Substitutions in a minibinder against adrenal ferredoxin

An aspartate on an acidic helix of adrenal ferredoxin, a small iron-sulfur electron carrier, lies at the center of the site examined here. A helical minibinder of 64 residues is modelled against this surface, meeting it with both charged and hydrophobic side chains. The structures and all changes in binding come from a model that predicts and assesses the complex, and none is measured.

Target sequence: SSSEDKITVHFINRDGEKLTAKGKIGDSLLDVVVENNLDIDGFGACEGTLACSTCHLIFEDHVYEKLDVITDEENDMLDLAYGLTDRSRLGCQICLSKWMDNMTVRVPEAVADARQSVDVGKNS

Starting binder sequence: NEAERRLRILREIILAILRIILERRYGPEEAERLYNRYRERLYRAFEERHLFIIARSILRRIFQ

Backbone model:
Amino acid sequence: SSSEDKITVHFINRDGEKLTAKGKIGDSLLDVVVENNLDIDGFGACEGTLACSTCHLIFEDHVYEKLDVITDEENDMLDLAYGLTDRSRLGCQICLSKWMDNMTVRVPEAVADARQSVDVGKNS
Amino acid sequence: NEAERRLRILREIILAILRIILERRYGPEEAERLYNRYRERLYRAFEERHLFIIARSILRRIFQ
Repeated sequence: SSSEDKITVHFINRDGEKLTAKGKIGDSLLDVVVENNLDIDGFGACEGTLACSTCHLIFEDHVYEKLDVITDEENDMLDLAYGLTDRSRLGCQICLSKWMDNMTVRVPEAVADARQSVDVGKNS
Repeated sequence: NEAERRLRILREIILAILRIILERRYGPEEAERLYNRYRERLYRAFEERHLFIIARSILRRIFQ
């Protein structure tokens, strides 16, 4: 029979595409993305070392409320994430448990280069 | 800059309220330590929306 130590997770990508993957209990959400080769651009650039916020994921309220208490180290990096929400965590820090089966997580919007206005040429 | 001034004022108000909450809940020594930690986080906010997200995160930890 199927292994009882795997669960299903749904990732809503930036374009609205639902990416469904299986992961083992104890794997991080970063592990799930990498091992299933999910097409999420730029995800997990620091490979879970808390040196970036590119594994930022947005959780459903009922899931978010049951996650382990966030560490100071994760908070420090998460505070700097573009698109931060009240239900945000870094996916490399979230390890799968049985109760998470069939949860849906959303990939936040990529940083648009909206601040690329060239403001030069003023001589004063 | 009006937006930056507004952000600074709101942050100070939040910090003042936070100090009161922490002192009432944890006593002076622990409140000072937590206040300094949370102050650092609140200064990471670069806009009003971000400030309130961080503030709510802090309150959730205190009152969970």

The central aspartate is target D79, which shares its helical stretch with D72, N75, D76 and L80. Target Y64, V69 and I70 lie to one side, and a loop carrying L84, T85 and D86 lies to the other. In the starting model, the binder's second helix presents R37, R41 and R44 to the aspartates, while its third helix runs from the loop toward Y64. Each mutant is compared with the template, meaning the best design up to that point, which is initially the starting binder. All substitutions are in the binder.

The first mutant combines E40->R with I53->R and ranks far worse than the template. E40, on the second helix, has no stable contact with the target, whereas I53, on the third, packs against target L84 and T85. The mutant cannot be placed reliably on the target, so its new contacts are unknown. Added positive charge might seem suited to an acidic site, but arginine is a poor substitute for a branched hydrocarbon lying against leucine. That mismatch is one possible cause, although the two substitutions are not separated.

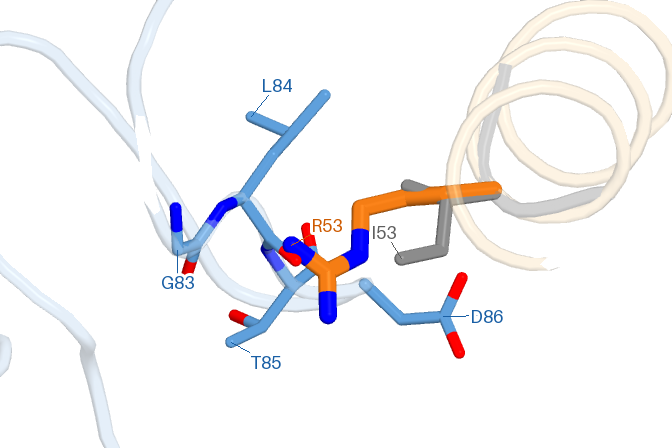
I53->R laid onto the template's pose near target G83, L84, T85 and D86, with the old side chain in gray, the new one in orange and target residues in blue. Only one of the repeated predictions is pictured each time, with dashes for its possible hydrogen bonds; the text follows the consensus of the predictions, so the two can differ.

With R44->L, predicted binding is much weaker. In the template, R44 extends from the second helix to pack against target D76, D79 and L80, and it forms salt bridges with both aspartates. Leucine could in principle pack against L80, but it is shorter and has nothing to offer a carboxylate. The model finds no dependable arrangement for this complex, which suggests that hydrophobic contact alone cannot stand in for the charged group.

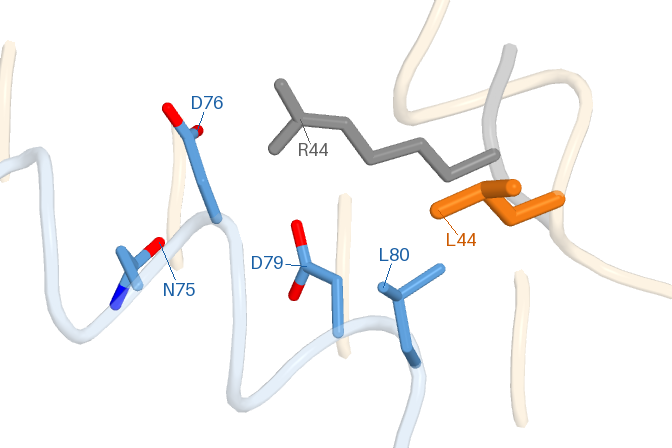
R44->L beside target N75, D76, D79 and L80.

The I54->H mutant comes out far behind in the prediction. Binder I54 sits on the third helix and packs against target D79. Histidine could conceivably hydrogen bond to that aspartate, but the mutant's position on the target is too uncertain to show any such bond. A flat, polar ring may fit poorly in the space that isoleucine fills, even next to a charged residue.

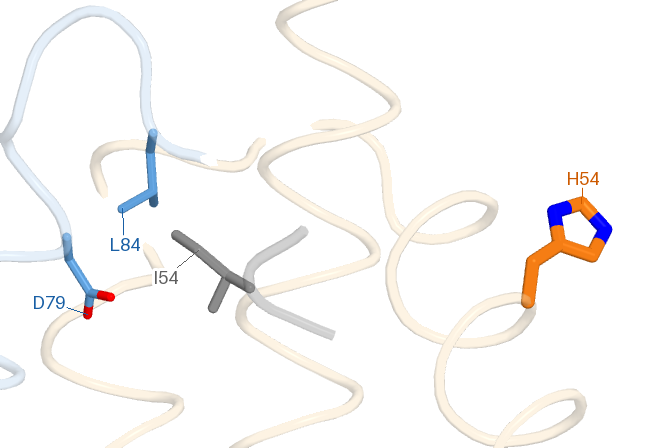
I54->H laid onto the template's pose, with target D79 and L84.

R44->K keeps the positive charge and is strongly disfavored by the calculation. No well-defined complex emerges to replace the one in which R44 bridges target D76 and D79. Lysine ends in a compact ammonium group, whereas arginine reaches farther and spreads several hydrogen bond donors around a flat guanidinium. Taken with the leucine result, this suggests that the position needs arginine's geometry as well as its charge.

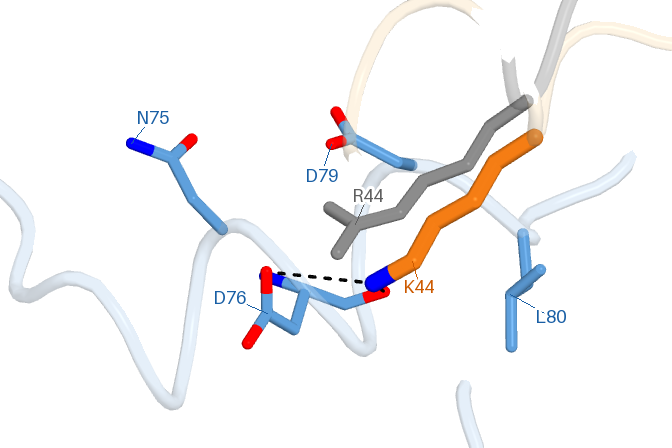
R44->K with target N75, D76, D79 and L80.

When R41->K and R44->W are made together, the modelled interaction gets much weaker. Binder R41, one helical turn from R44, packs against and hydrogen bonds to target N75 and forms a salt bridge with D79. The mutant thus alters both arginines that pair with the central aspartate, and its binding mode is unresolved. Tryptophan has a broad surface but no charge. Since losing R44 is already costly in single mutants, this result says little about lysine at position 41.

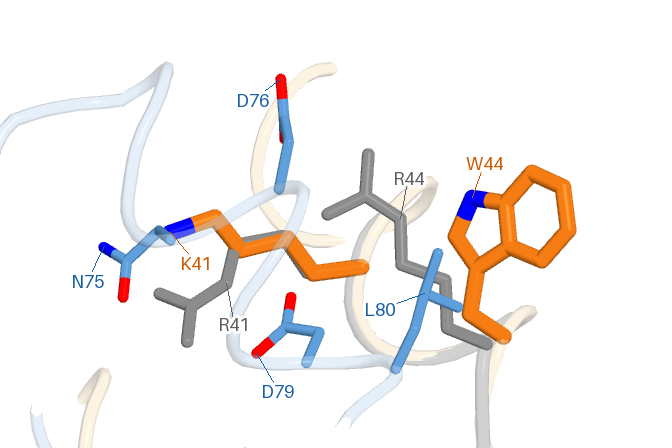
R44->W and R41->K laid onto the template's pose, near target N75, D76, D79 and L80.

The pair R37->H and I54->V also ranks far below the template. R37, on the second helix, forms salt bridges with target D72 and D76, packs against D72 and hydrogen bonds to its backbone. Histidine is shorter and mostly neutral, while valine removes a carbon from the side chain that rests on target D79. Either change could loosen the fit, but the model yields no trustworthy complex from which to apportion the loss.

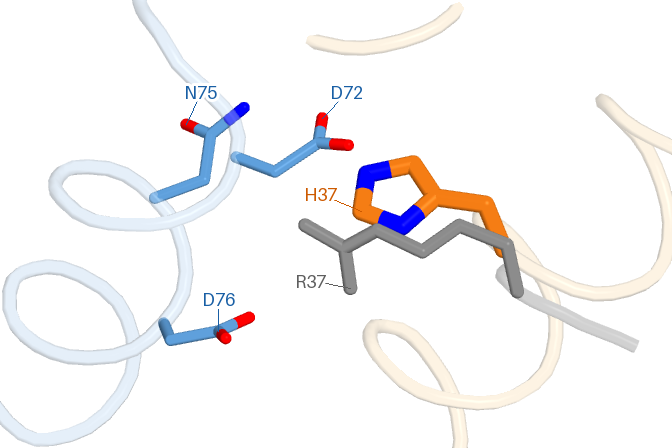
R37->H next to target D72, N75 and D76.

R37->Y on its own makes predicted binding much stronger. The salt bridges to target D72 and D76 are gone, as is the hydrogen bond to the D72 backbone. In their place, the tyrosine packs against both aspartates and hydrogen bonds to D76. A plausible reading is that a rigid ring covers this end of the acidic helix better than a flexible arginine, while the hydroxyl still supplies a polar partner. An acidic surface therefore need not be met with positive charge at every position. This mutant becomes the template, and Y37 is carried forward.

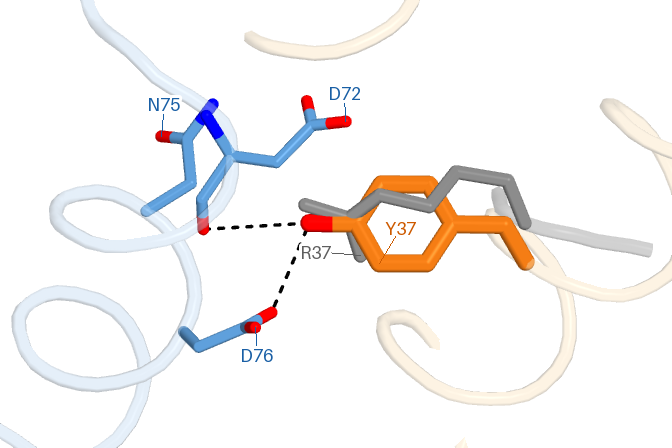
R37->Y with target D72, N75 and D76.

A mutant carrying the reversion Y37->R along with A55->V falls far behind the new template in the prediction. It gives up the tyrosine's packing on target D72 and D76 and its hydrogen bond to D76, and it is not docked with any certainty. A55, on the third helix, has no regular target contact. The reversion could account for the drop, given the preceding comparison, so the effect of the larger valine remains unknown.

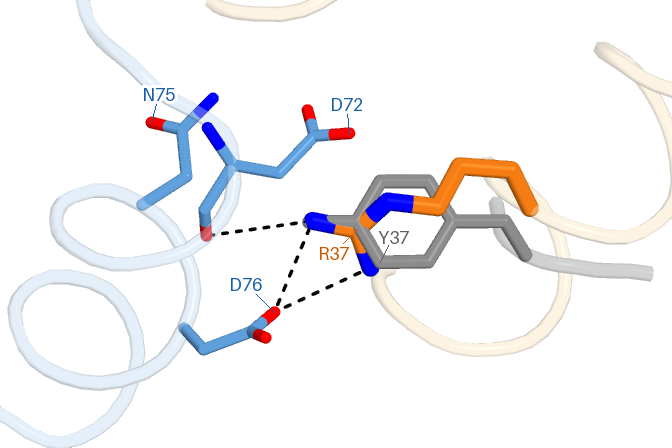
Y37->R alongside target D72, N75 and D76.

The calculation strongly disfavors R44->E. This substitution puts a negative charge where the template's arginine pairs with target D76 and D79, and the model no longer settles on a complex. Repulsion between carboxylates probably adds to the loss of the salt bridges. It is not required to explain the outcome, however, because neutral leucine and positive lysine also rank far below arginine.

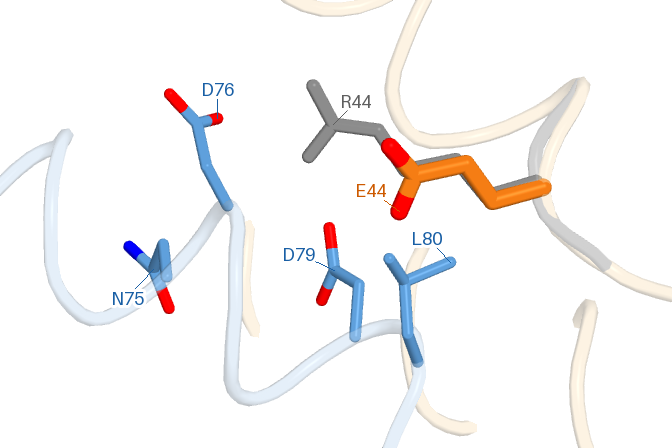
R44->E laid onto the template's pose, among target N75, D76, D79 and L80.

For E40->A, predicted binding is far weaker. E40 makes no lasting contact with the target in the template, yet the alanine mutant has no reliable placement, so the interface contacts do not explain the result. One possibility is that the glutamate helps organize nearby arginines on its own helix, such as R44 one turn away. The result also means that the first mutant's decline, which involved replacing E40, cannot be assigned to position 53 alone.

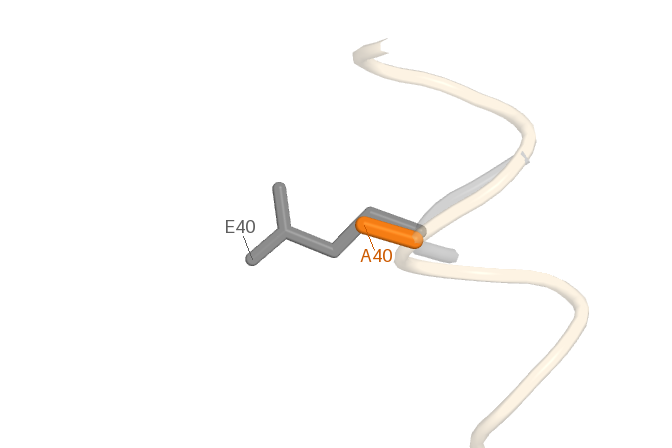
E40->A laid onto the template's pose, with no target residue close enough to be drawn.

Combining R44->P with R60->K gives a mutant that ranks much worse. Proline removes the salt bridges to target D76 and D79 and, lacking a backbone amide hydrogen, tends to disrupt a helix. In this template, binder R60 on the third helix lies near the like charge of target R87, and lysine would retain that charge. The predicted complex is too uncertain to interpret. The loss of R44 is a sufficient explanation, which leaves the change at position 60 unassessed.

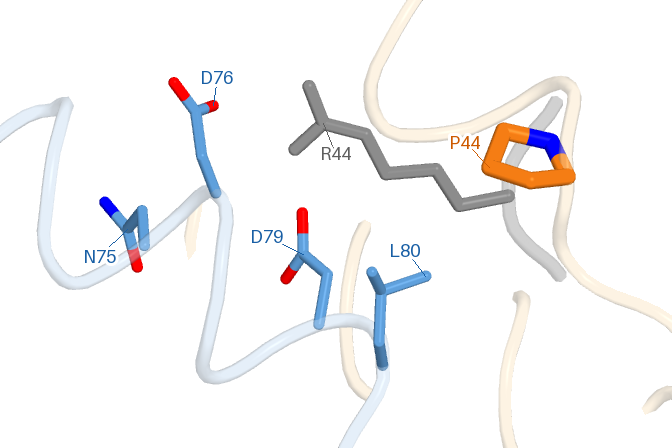
R44->P laid onto the template's pose, with target N75, D76, D79 and L80.

The double substitution F46->Q and E47->D comes out ahead in the prediction. Both residues lie in the binder loop between the second and third helices, and neither has a steady contact with the target before or after the change. Direct contacts therefore do not account for the gain. Glutamine replaces a hydrophobic ring with a polar amide, and aspartate shortens an acidic side chain, which together may help the turn position the two helices. Neither can be credited individually, and both are carried forward in the new template.

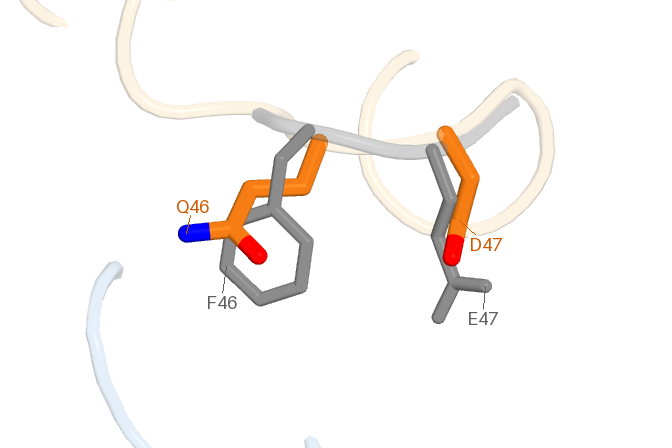
E47->D and F46->Q in the binder, with no target residue near enough to be drawn.

With Y37->W and R56->H, the modelled interaction becomes much weaker. In the current template, Y37 packs against target D72 and D76 and hydrogen bonds to both D76 and the D72 backbone. Binder R56, on the third helix, forms a salt bridge with target D86. Tryptophan is bulkier than tyrosine and lacks its hydroxyl, and histidine is unlikely to preserve the salt bridge. With no credible model of the complex and two contacts altered at once, the cause could lie at either position or both.

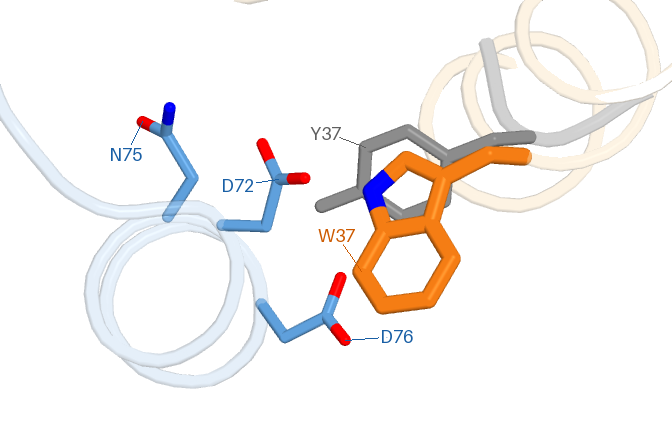
Y37->W near target D72, N75 and D76.

I54->M ranks far worse than the template. Methionine keeps the hydrophobic character of the isoleucine that packs against target D79, but it is longer, unbranched and more flexible, and the mutant's docking is left undetermined. Together with the histidine result, this suggests that isoleucine's particular shape matters, whether against the target or within the binder. The earlier valine mutant is consistent with that view, though it also carries a second substitution.

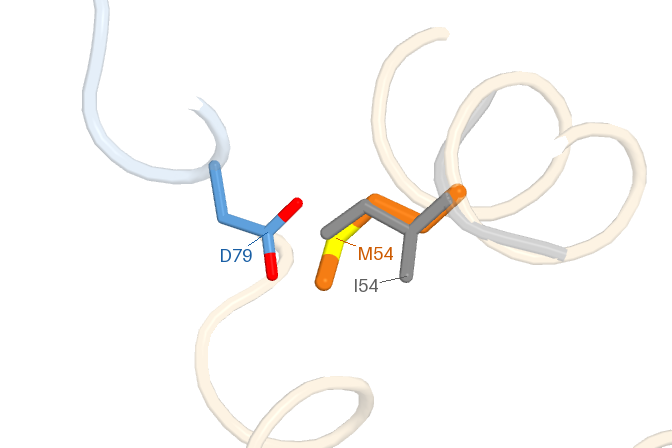
I54->M laid onto the template's pose beside target D79.

Predicted binding drops sharply with R49->F. Near the start of the third helix, R49 hydrogen bonds to the backbone of target L84, whereas the phenylalanine only grazes that residue. The ring cannot donate a hydrogen bond and gains little packing in exchange. Although L84 is hydrophobic, the feature it offers to this position appears to be its polar backbone.

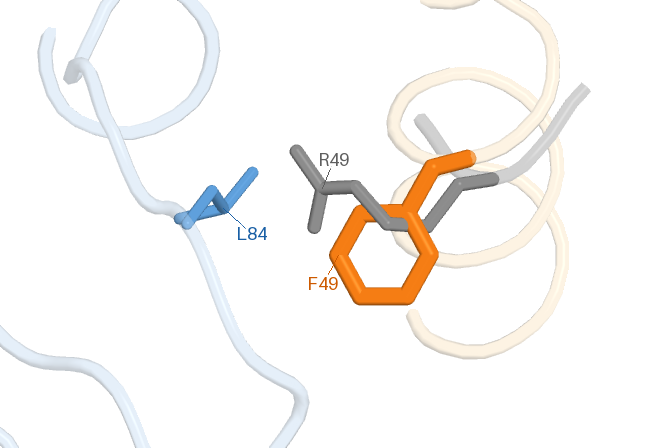
R49->F next to target L84.

The mutant with R41->Q and R56->L is heavily disfavored by the calculation. Glutamine might keep a hydrogen bond to target N75, but it cannot reproduce the salt bridge from R41 to D79, and leucine cannot pair with target D86 as R56 does. The model gives no firm placement for this binder. Removing two positive charges that face aspartates is a likely cause, although their separate contributions are unknown.

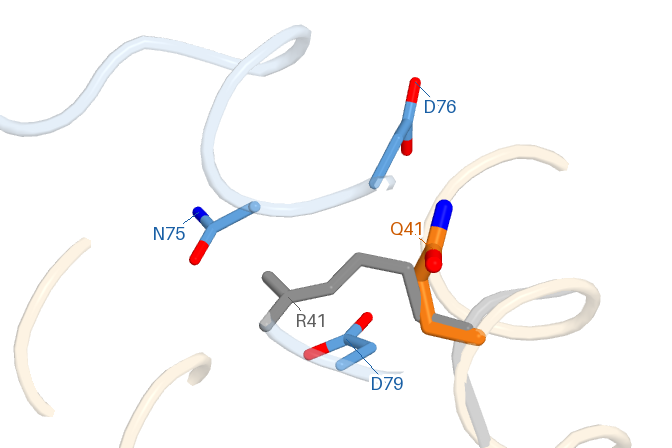
R41->Q laid onto the template's pose, with target N75, D76 and D79.

S57->Q comes out far behind the template in the prediction. The small serine on the third helix just brushes target N75, while the longer glutamine makes only glancing contact with Y64, N75, D79 and T85. Elsewhere, binder R41 gains packing on target D79 and binder R61 on V69, but binder R60 loses its hydrogen bond to Y64. These shifts suggest that the extra bulk disturbs the seating of the helix without supplying a firm interaction of its own.

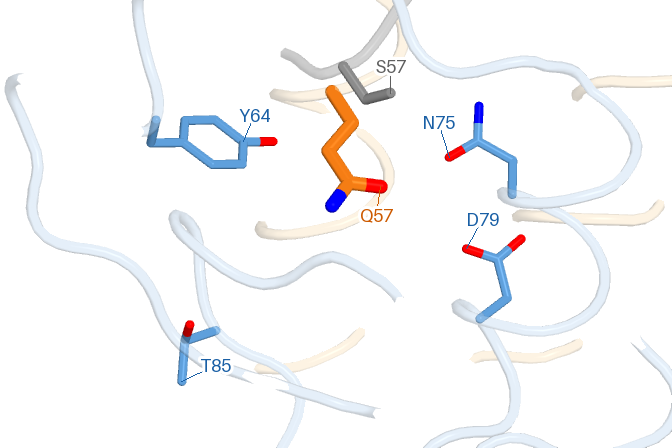
S57->Q among target Y64, N75, D79 and T85.

The best design overall carries R37->Y, F46->Q and E47->D. It ranks far better than the starting binder, and its interface is predicted with confidence.

Final binder sequence: NEAERRLRILREIILAILRIILERRYGPEEAERLYNYYRERLYRAQDERHLFIIARSILRRIFQ

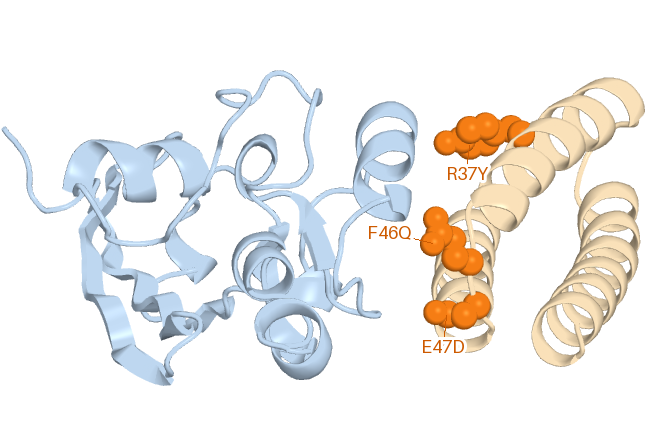
The whole final complex, with the target in pale blue, the binder in pale orange and the side chains that differ from the start as orange spheres.

The predictions favor a binder that surrounds target D79 with closely fitted side chains. The clearest preference is for arginine at position 44, bridging D76 and D79 and packing against L80, and even lysine is a poor replacement. Tyrosine is favored over arginine at position 37, where it covers D72 and D76 and hydrogen bonds to them. Position 54 is best served by isoleucine against D79, position 49 by a donor such as arginine for the L84 backbone, and position 57 by a small residue such as serine.

The modelled interface also rests on binder R41 at target N75 and D79, H50 at the D79 backbone, I53 at L84 and T85, R56 at D86, R60 at Y64 and R61 at D72, although none of these is tested alone. Away from the target, the calculation favors keeping E40 and adopting the Q46 and D47 pair in the loop. It argues against trading the arginines at 44 and 49 for hydrophobic residues, adding bulk at 57, or assuming that a similar side chain or a position without target contacts can be changed freely.